# Minibinder mutations against a NIPSNAP domain-containing protein

The starting design was a 76-residue minibinder set against the helices and strands of a NIPSNAP domain-containing protein from Chloroflexota.

Target sequence: MKYALRNTWVCQRGKSPEAMTGFKAVAENYRNMGVVTRLYVDISGDMDVIVMELEIDSLDGYFKDHRAFYAGMDDATKGLIDGLNENTSSGKRVLYEIIEL

Starting design: SKLNFDLDYDPDDANKFVDDPDDDGEFFQILARHINKNISSPGLRKKLRREAVELMEKIENFDEVFALVVRLVREA

Co-folded model of the target and the binder:
Amino acid sequence: MKYALRNTWVCQRGKSPEAMTGFKAVAENYRNMGVVTRLYVDISGDMDVIVMELEIDSLDGYFKDHRAFYAGMDDATKGLIDGLNENTSSGKRVLYEIIEL
Amino acid sequence: SKLNFDLDYDPDDANKFVDDPDDDGEFFQILARHINKNISSPGLRKKLRREAVELMEKIENFDEVFALVVRLVREA
Repeated sequence: MKYALRNTWVCQRGKSPEAMTGFKAVAENYRNMGVVTRLYVDISGDMDVIVMELEIDSLDGYFKDHRAFYAGMDDATKGLIDGLNENTSSGKRVLYEIIEL
Repeated sequence: SKLNFDLDYDPDDANKFVDDPDDDGEFFQILARHINKNISSPGLRKKLRREAVELMEKIENFDEVFALVVRLVREA
């Protein structure tokens, strides 16, 4: 069974460029681990909304990789992630099952 | 118990991108959203979130926990 984990984040006004830099860094790390990862920006609806979507084969595999990523990250990456938390105000996580056609 | 989640957490109002690596917070947010989308009673929502945390503490496999929580919500 395959899932899409979609994380939607609202950036603080004027902070979306800083937030996007952090999202790109996190997304690159997941892609280097072999996780299909996409970034979206909302261009017609809500301003300053960024989405990161991960395709995962199992919840257990993903969350073990997630923990390994955060446990092993260097100080530069921690700084970028801290910046994400400072430059965003709210978010949500939604899990979809991917239906293969 | 080792897991210390805010049982009053509103999954539509998550304020942090990164959870503490030791808390399983990202997974809990997914479970809490499922509960809130299918259960309207605030008291029942809180009860089911507590039960979800108990399952997370007892069961190592997250796919199994998710399946059990889906069943708990369906049977509520």

A binder loop placed Phe17 on target Trp9. Phe27 and Ile30 from helix 1 and Phe62 from helix 3 gathered around target Phe63, while binder carboxylates paired with target Arg67 and Arg93. All structures and binding effects here were computed, and experiments might disagree.

## Round 1: Asp19Leu

Loop residue Asp19 formed a salt bridge with target Arg93. The predicted effect of leucine on affinity was beneficial. It packed against target Trp9 and Leu84, with a backbone hydrogen bond to Asn85, so nonpolar burial probably outweighed the lost charge pair. Leu19 was carried forward.

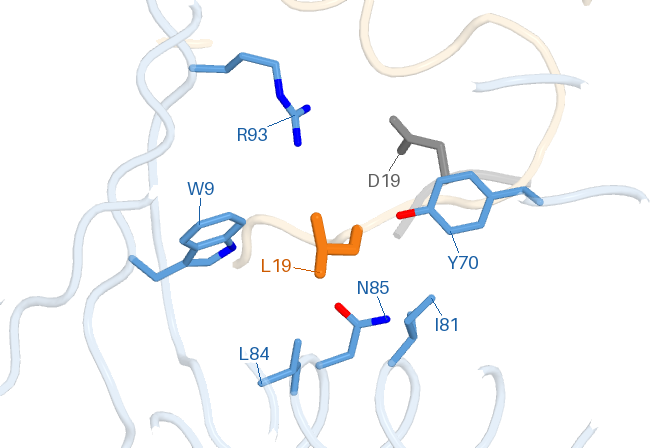
Asp19Leu near target Trp9, Leu84 and Arg93, with the old side chain gray, the new one orange and target residues blue. Each close-up shows one of several predicted models, with close polar atoms joined by dashes; the discussion ignores those that don't recur across predictions.

## Round 2: Glu26Ile

Glu26 in helix 1 hydrogen-bonded to target Tyr62 and His66 and paired with Arg93. Once isoleucine was in the sequence, predicted affinity fell below that of the best design so far. Its packing against target Phe63, His66 and Arg93 apparently could not replace the polar bonds in this setting.

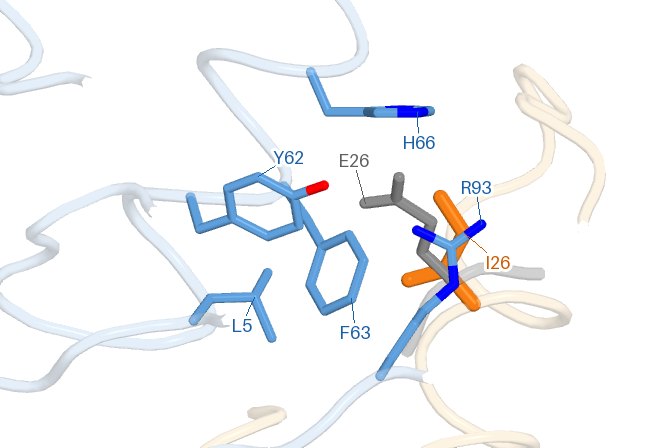
Glu26Ile beside target Tyr62, His66 and Arg93.

## Round 3: Gln29Glu

Gln29 in helix 1 hydrogen-bonded to target Arg93. Glutamate left modelled affinity about as it was and was not kept. It added a salt bridge to that arginine, perhaps offset by small packing losses elsewhere.

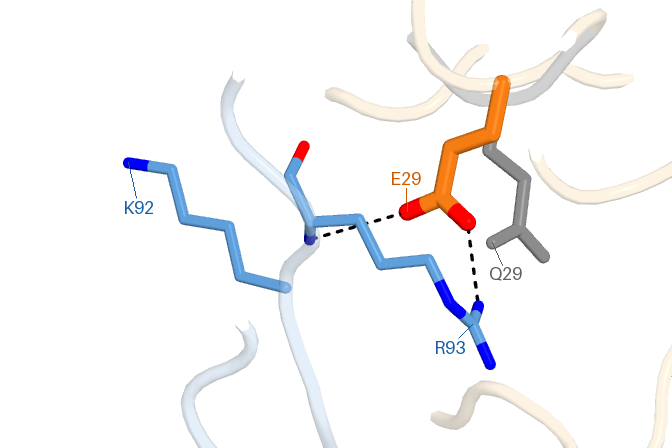
Gln29Glu beside target Lys92 and Arg93.

## Round 4: Asp63Lys

Asp63 in helix 3 hydrogen-bonded to the backbone of target Leu59 and Asp60. The computed effect of lysine on affinity was severely detrimental. No reliable pose emerged. Aspartate probably capped the start of that target helix, where exposed backbone amides favor a negative charge.

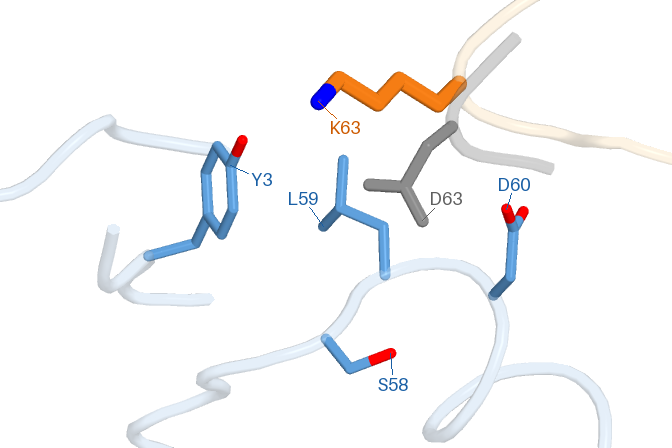
Asp63Lys near target Ser58, Leu59 and Asp60.

## Round 5: Glu26Asp

Binder Glu26 linked target Tyr62, His66 and Arg93. With aspartate in place, expected affinity was lower. The bonds to target His66 and Arg93 survived, but the shorter side chain apparently could not reach Tyr62.

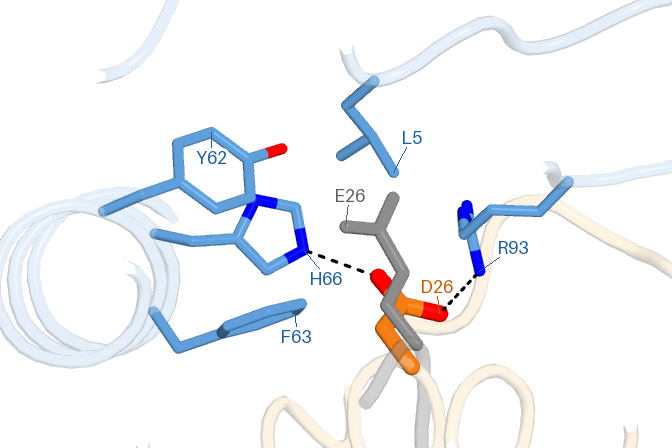
Glu26Asp with target Tyr62, His66 and Arg93.

## Round 6: Ile30Phe

Ile30 in helix 1 nestled among target Leu5, Phe63, Arg93 and Leu95. Phenylalanine greatly weakened predicted affinity. It lost contact with target Leu95, suggesting that the ring fitted this space poorly.

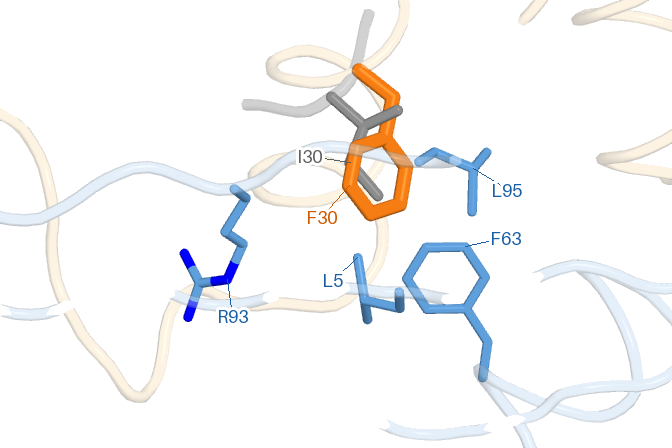
Ile30Phe among target Leu5, Phe63, Arg93 and Leu95.

## Round 7: Phe27Ile

Phe27 in helix 1 rested on target Phe63. Isoleucine's modelled effect on affinity was strongly detrimental. It touched the same residue, so the contacts hardly explained the drop, though pairing of aromatic rings may have mattered.

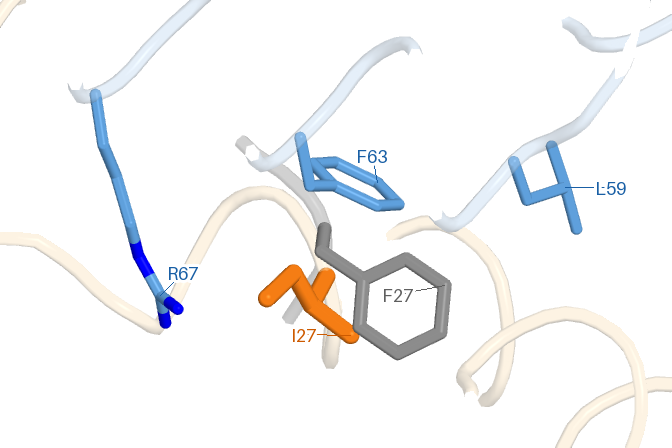
Phe27Ile near target Leu59, Phe63 and Arg67.

## Round 8: Leu19Glu

Loop residue Leu19 lay against target Trp9 and Leu84. Once glutamate replaced it, computed affinity was lower. A hydrogen bond to target Tyr70 took the place of that packing, again suggesting a preference for nonpolar contact.

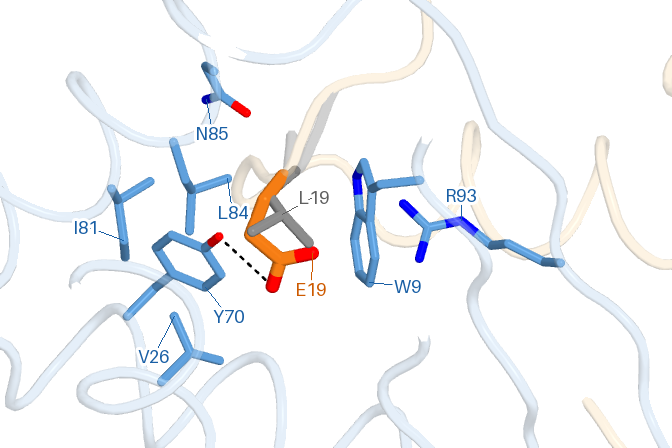
Leu19Glu near target Trp9, Tyr70 and Leu84.

## Round 9: Glu60Tyr

The binder's loop residue Glu60 only grazed target Asp60 and Lys64. Tyrosine sharply weakened expected affinity. The binder could not be placed with confidence, which such slight contacts did not explain.

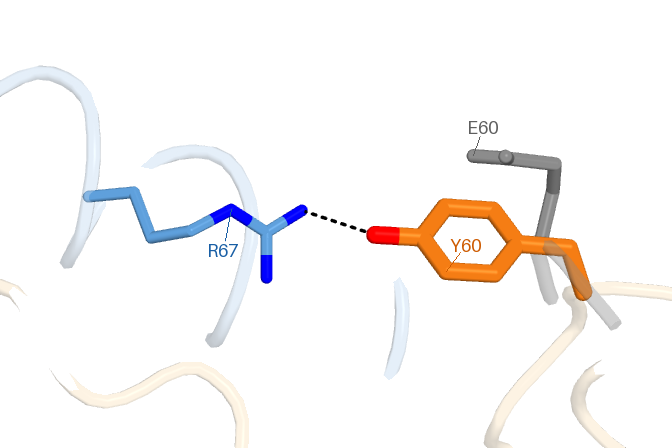
Glu60Tyr with target Arg67.

## Round 10: Phe17Tyr, Asp20Asn and Asp63Ala

In the binder loop, Phe17 covered target Trp9 and Ser90 through Arg93, while Asp20 had no lasting partner. Binder Asp63 held the backbone of target Leu59 and Asp60. The joint effect on predicted affinity was highly detrimental. Tyr17 hydrogen-bonded to target Trp9 and Asn20 met target Tyr70 and Ile81, but Ala63 lost the bonds to the backbone. That loss was a plausible cause, though it was not isolated.

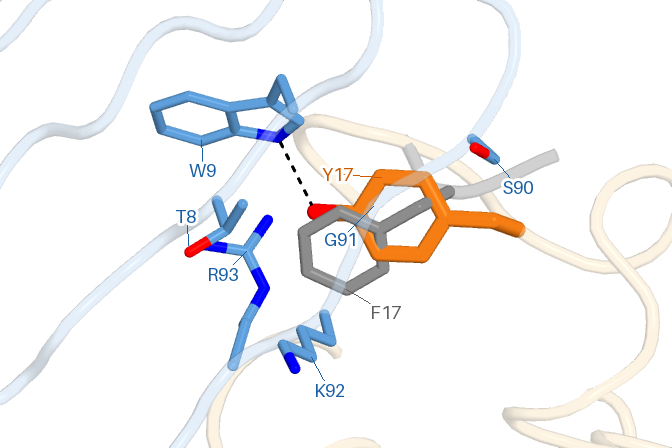
Phe17Tyr beside target Trp9, Ser90 and Gly91.

## Round 11: Asn61Ser

Asn61, in the loop before helix 3, leaned on target Asp60. With serine in the sequence, modelled affinity was higher. Its small hydroxyl group probably helped by hydrogen-bonding to that aspartate, although distant binder Lys16 also gained contacts. Ser61 joined Leu19 in the best design so far.

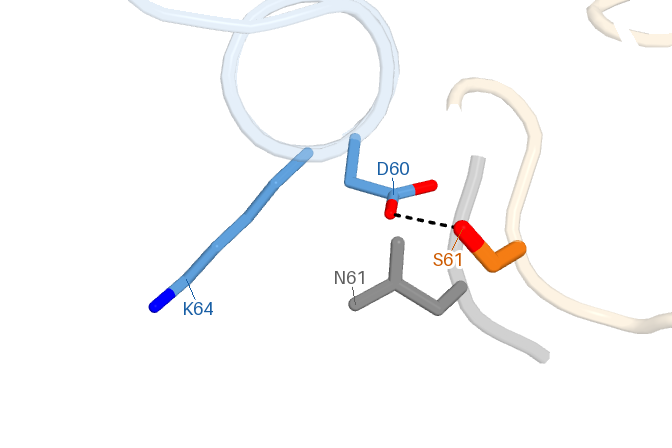
Asn61Ser near target Asp60 and Lys64.

## Round 12: Phe17Lys

Loop residue Phe17 lay across target Trp9 and Gly91 through Arg93. Lysine weakened computed affinity. It found no stable partner in this version of the loop, so the ring's packing probably went unreplaced.

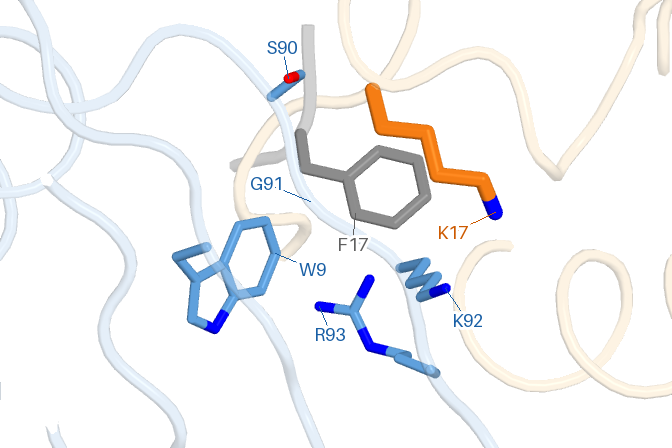
Phe17Lys near target Trp9, Gly91 and Arg93.

## Round 13: Phe62Lys

Phe62 in helix 3 contacted target Leu59, Asp60 and Phe63. The expected effect of lysine on affinity was detrimental. It kept a backbone hydrogen bond to target Asp60 but packed only against Phe63, probably covering the nonpolar patch less well.

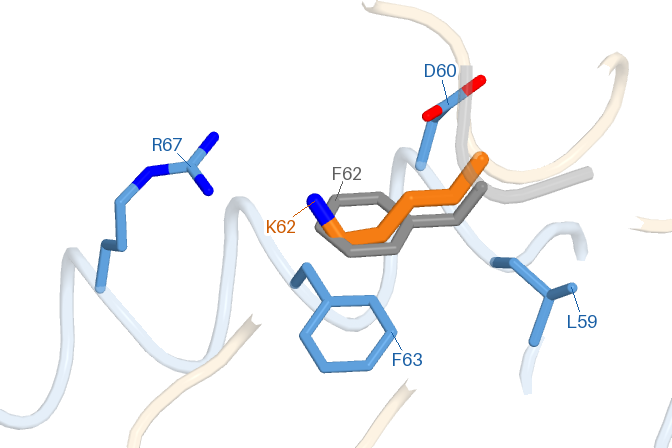
Phe62Lys beside target Leu59, Asp60 and Phe63.

## Round 14: Leu19Tyr, Asp23Tyr and Ser61Leu

Binder Leu19 touched target Trp9, Val26 and Leu84. Asp23 in helix 1 bonded to target His66 and Arg67, and binder Ser61 to target Asp60. Once all three were mutated, predicted affinity was far lower. There was no dependable pose, and either added bulk or lost polar bonds could have been responsible.

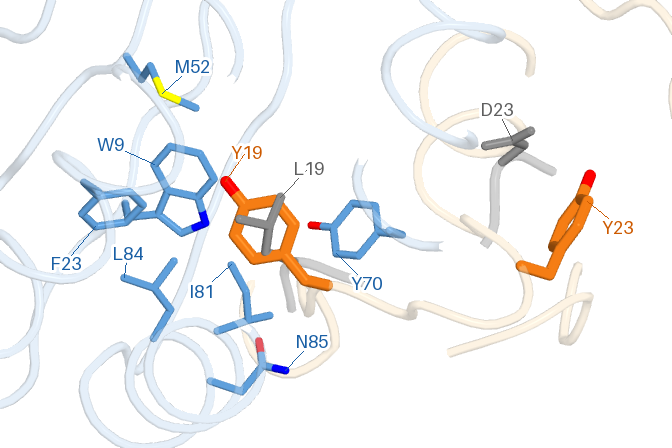
Leu19Tyr and Asp23Tyr with target Trp9, Tyr70 and Leu84.

## Round 15: Lys16Arg, Asp23Glu and Glu26Leu

Loop residue Lys16 hydrogen-bonded to the backbone of target Asn85 and Thr88, while binder Asp23 and Glu26 paired with target Arg67 and Arg93, respectively. The mutations greatly weakened modelled affinity. Arg16 had no steady contact, Glu23 kept its salt bridge but lost the bond to target His66, and Leu26 offered only packing. These polar losses may have added up.

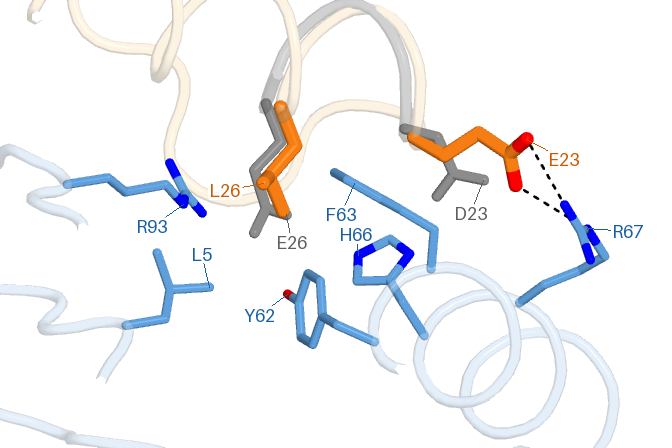
Glu26Leu and Asp23Glu near target His66, Arg67 and Arg93.

## Round 16: Lys16Val, Phe17Lys and Glu26Ile

Binder Lys16 reached target Asn85, Thr88 and Ser89. Its neighbor Phe17 covered target Trp9, and binder Glu26 bonded to target Tyr62, His66 and Arg93. The combined effect on computed affinity was beneficial, and all three mutations were kept.

Val16 now packed against target Trp9 and Gly91, Lys17 against target Asn85, and Ile26 against target Phe63 and Arg93. Binder Val18 gained target Trp9, Phe23 and Leu84. Phe17Lys and Glu26Ile had each fared worse alone, so a shifted loop may have changed what these positions needed, but no single mutation could be credited.

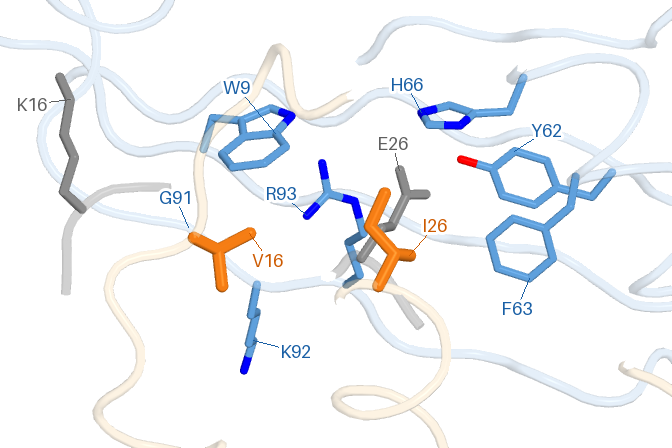
Glu26Ile and Lys16Val with target Trp9, Phe63, Gly91 and Arg93.

## Round 17: Asp63Leu

Binder Asp63 still held the backbone of target Leu59 and Asp60, close to the latter's negative charge. With leucine there, expected affinity was much lower. No trustworthy pose remained, suggesting that the hydrogen bonds mattered more than any repulsion.

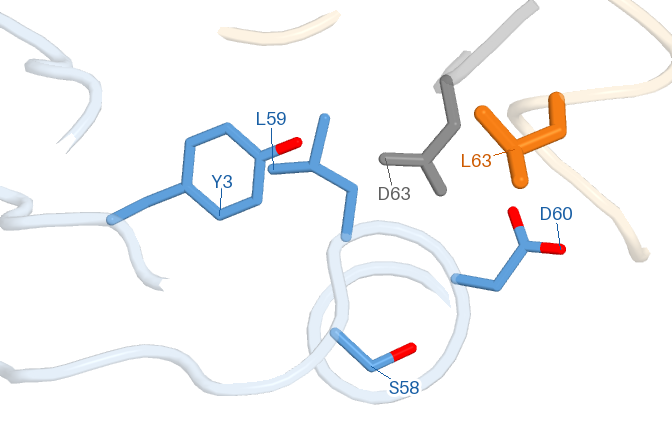
Asp63Leu near target Ser58, Leu59 and Asp60.

## Round 18: Val16Glu, Phe27Tyr and Asp63Thr

On the binder, Val16 touched target Trp9 and Gly91, Phe27 met target Phe63, and Asp63 bonded to the target backbone. The mutations severely weakened predicted affinity. The pose was uncertain. This matched earlier losses at binder positions 27 and 63, although the contributions could not be separated.

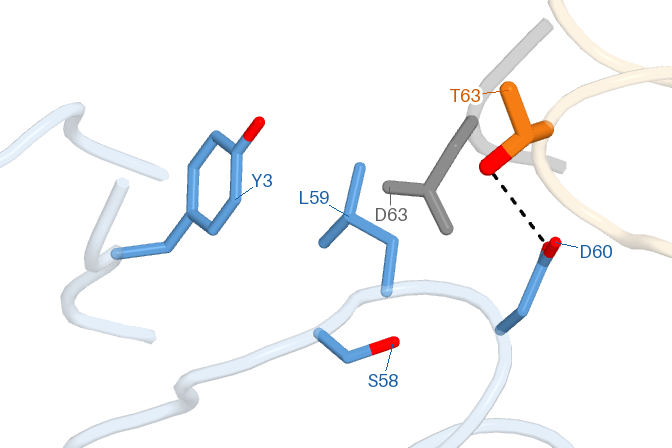
Asp63Thr beside target Ser58, Leu59 and Asp60.

## Round 19: Asp20Leu

Loop residue Asp20 made backbone hydrogen bonds to target His66 and Tyr70. Leucine's modelled effect on affinity was detrimental. Both bonds persisted, so the cause may have been indirect, such as binder Val18 losing its backbone bond to target Arg93.

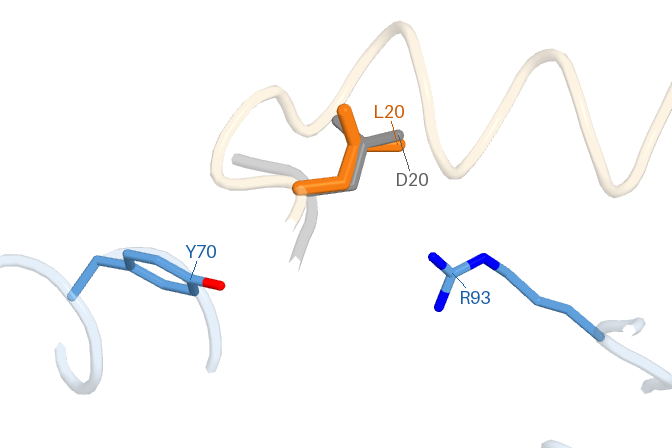
Asp20Leu with target Tyr70 and Arg93.

## Lys16Val, Phe17Lys, Asp19Leu, Glu26Ile and Asn61Ser together

The best design overall came from round 16 and was predicted to bind far better than the start.

Final design: SKLNFDLDYDPDDANVKVLDPDDDGIFFQILARHINKNISSPGLRKKLRREAVELMEKIESFDEVFALVVRLVREA

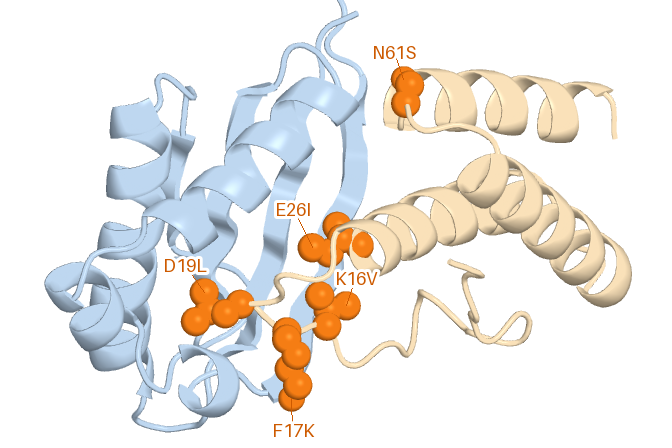
The final complex, with the target pale blue, the binder pale orange and side chains differing from the start as orange spheres.

The predictions favored a binder that covered target Leu59, Phe63 and Leu95 with nonpolar side chains: phenylalanine at 27 and 62, isoleucine at 30, and the untested Phe66. Around target Trp9 and Leu84, they favored an aliphatic loop surface of Val16, Val18 and Leu19. The preferred polar anchors on the binder were Asp63 against the target backbone and Ser61 beside target Asp60, with Asp20 and Asp23 retained near target His66.

They disfavored replacing binder Asp63, or placing an acid at 19, leucine at 20, isoleucine at 27, phenylalanine at 30, tyrosine at 60 or lysine at 62. Binder positions 17 and 26 depended on context: phenylalanine and glutamate prevailed over single mutations, while lysine and isoleucine were favored only together with Val16.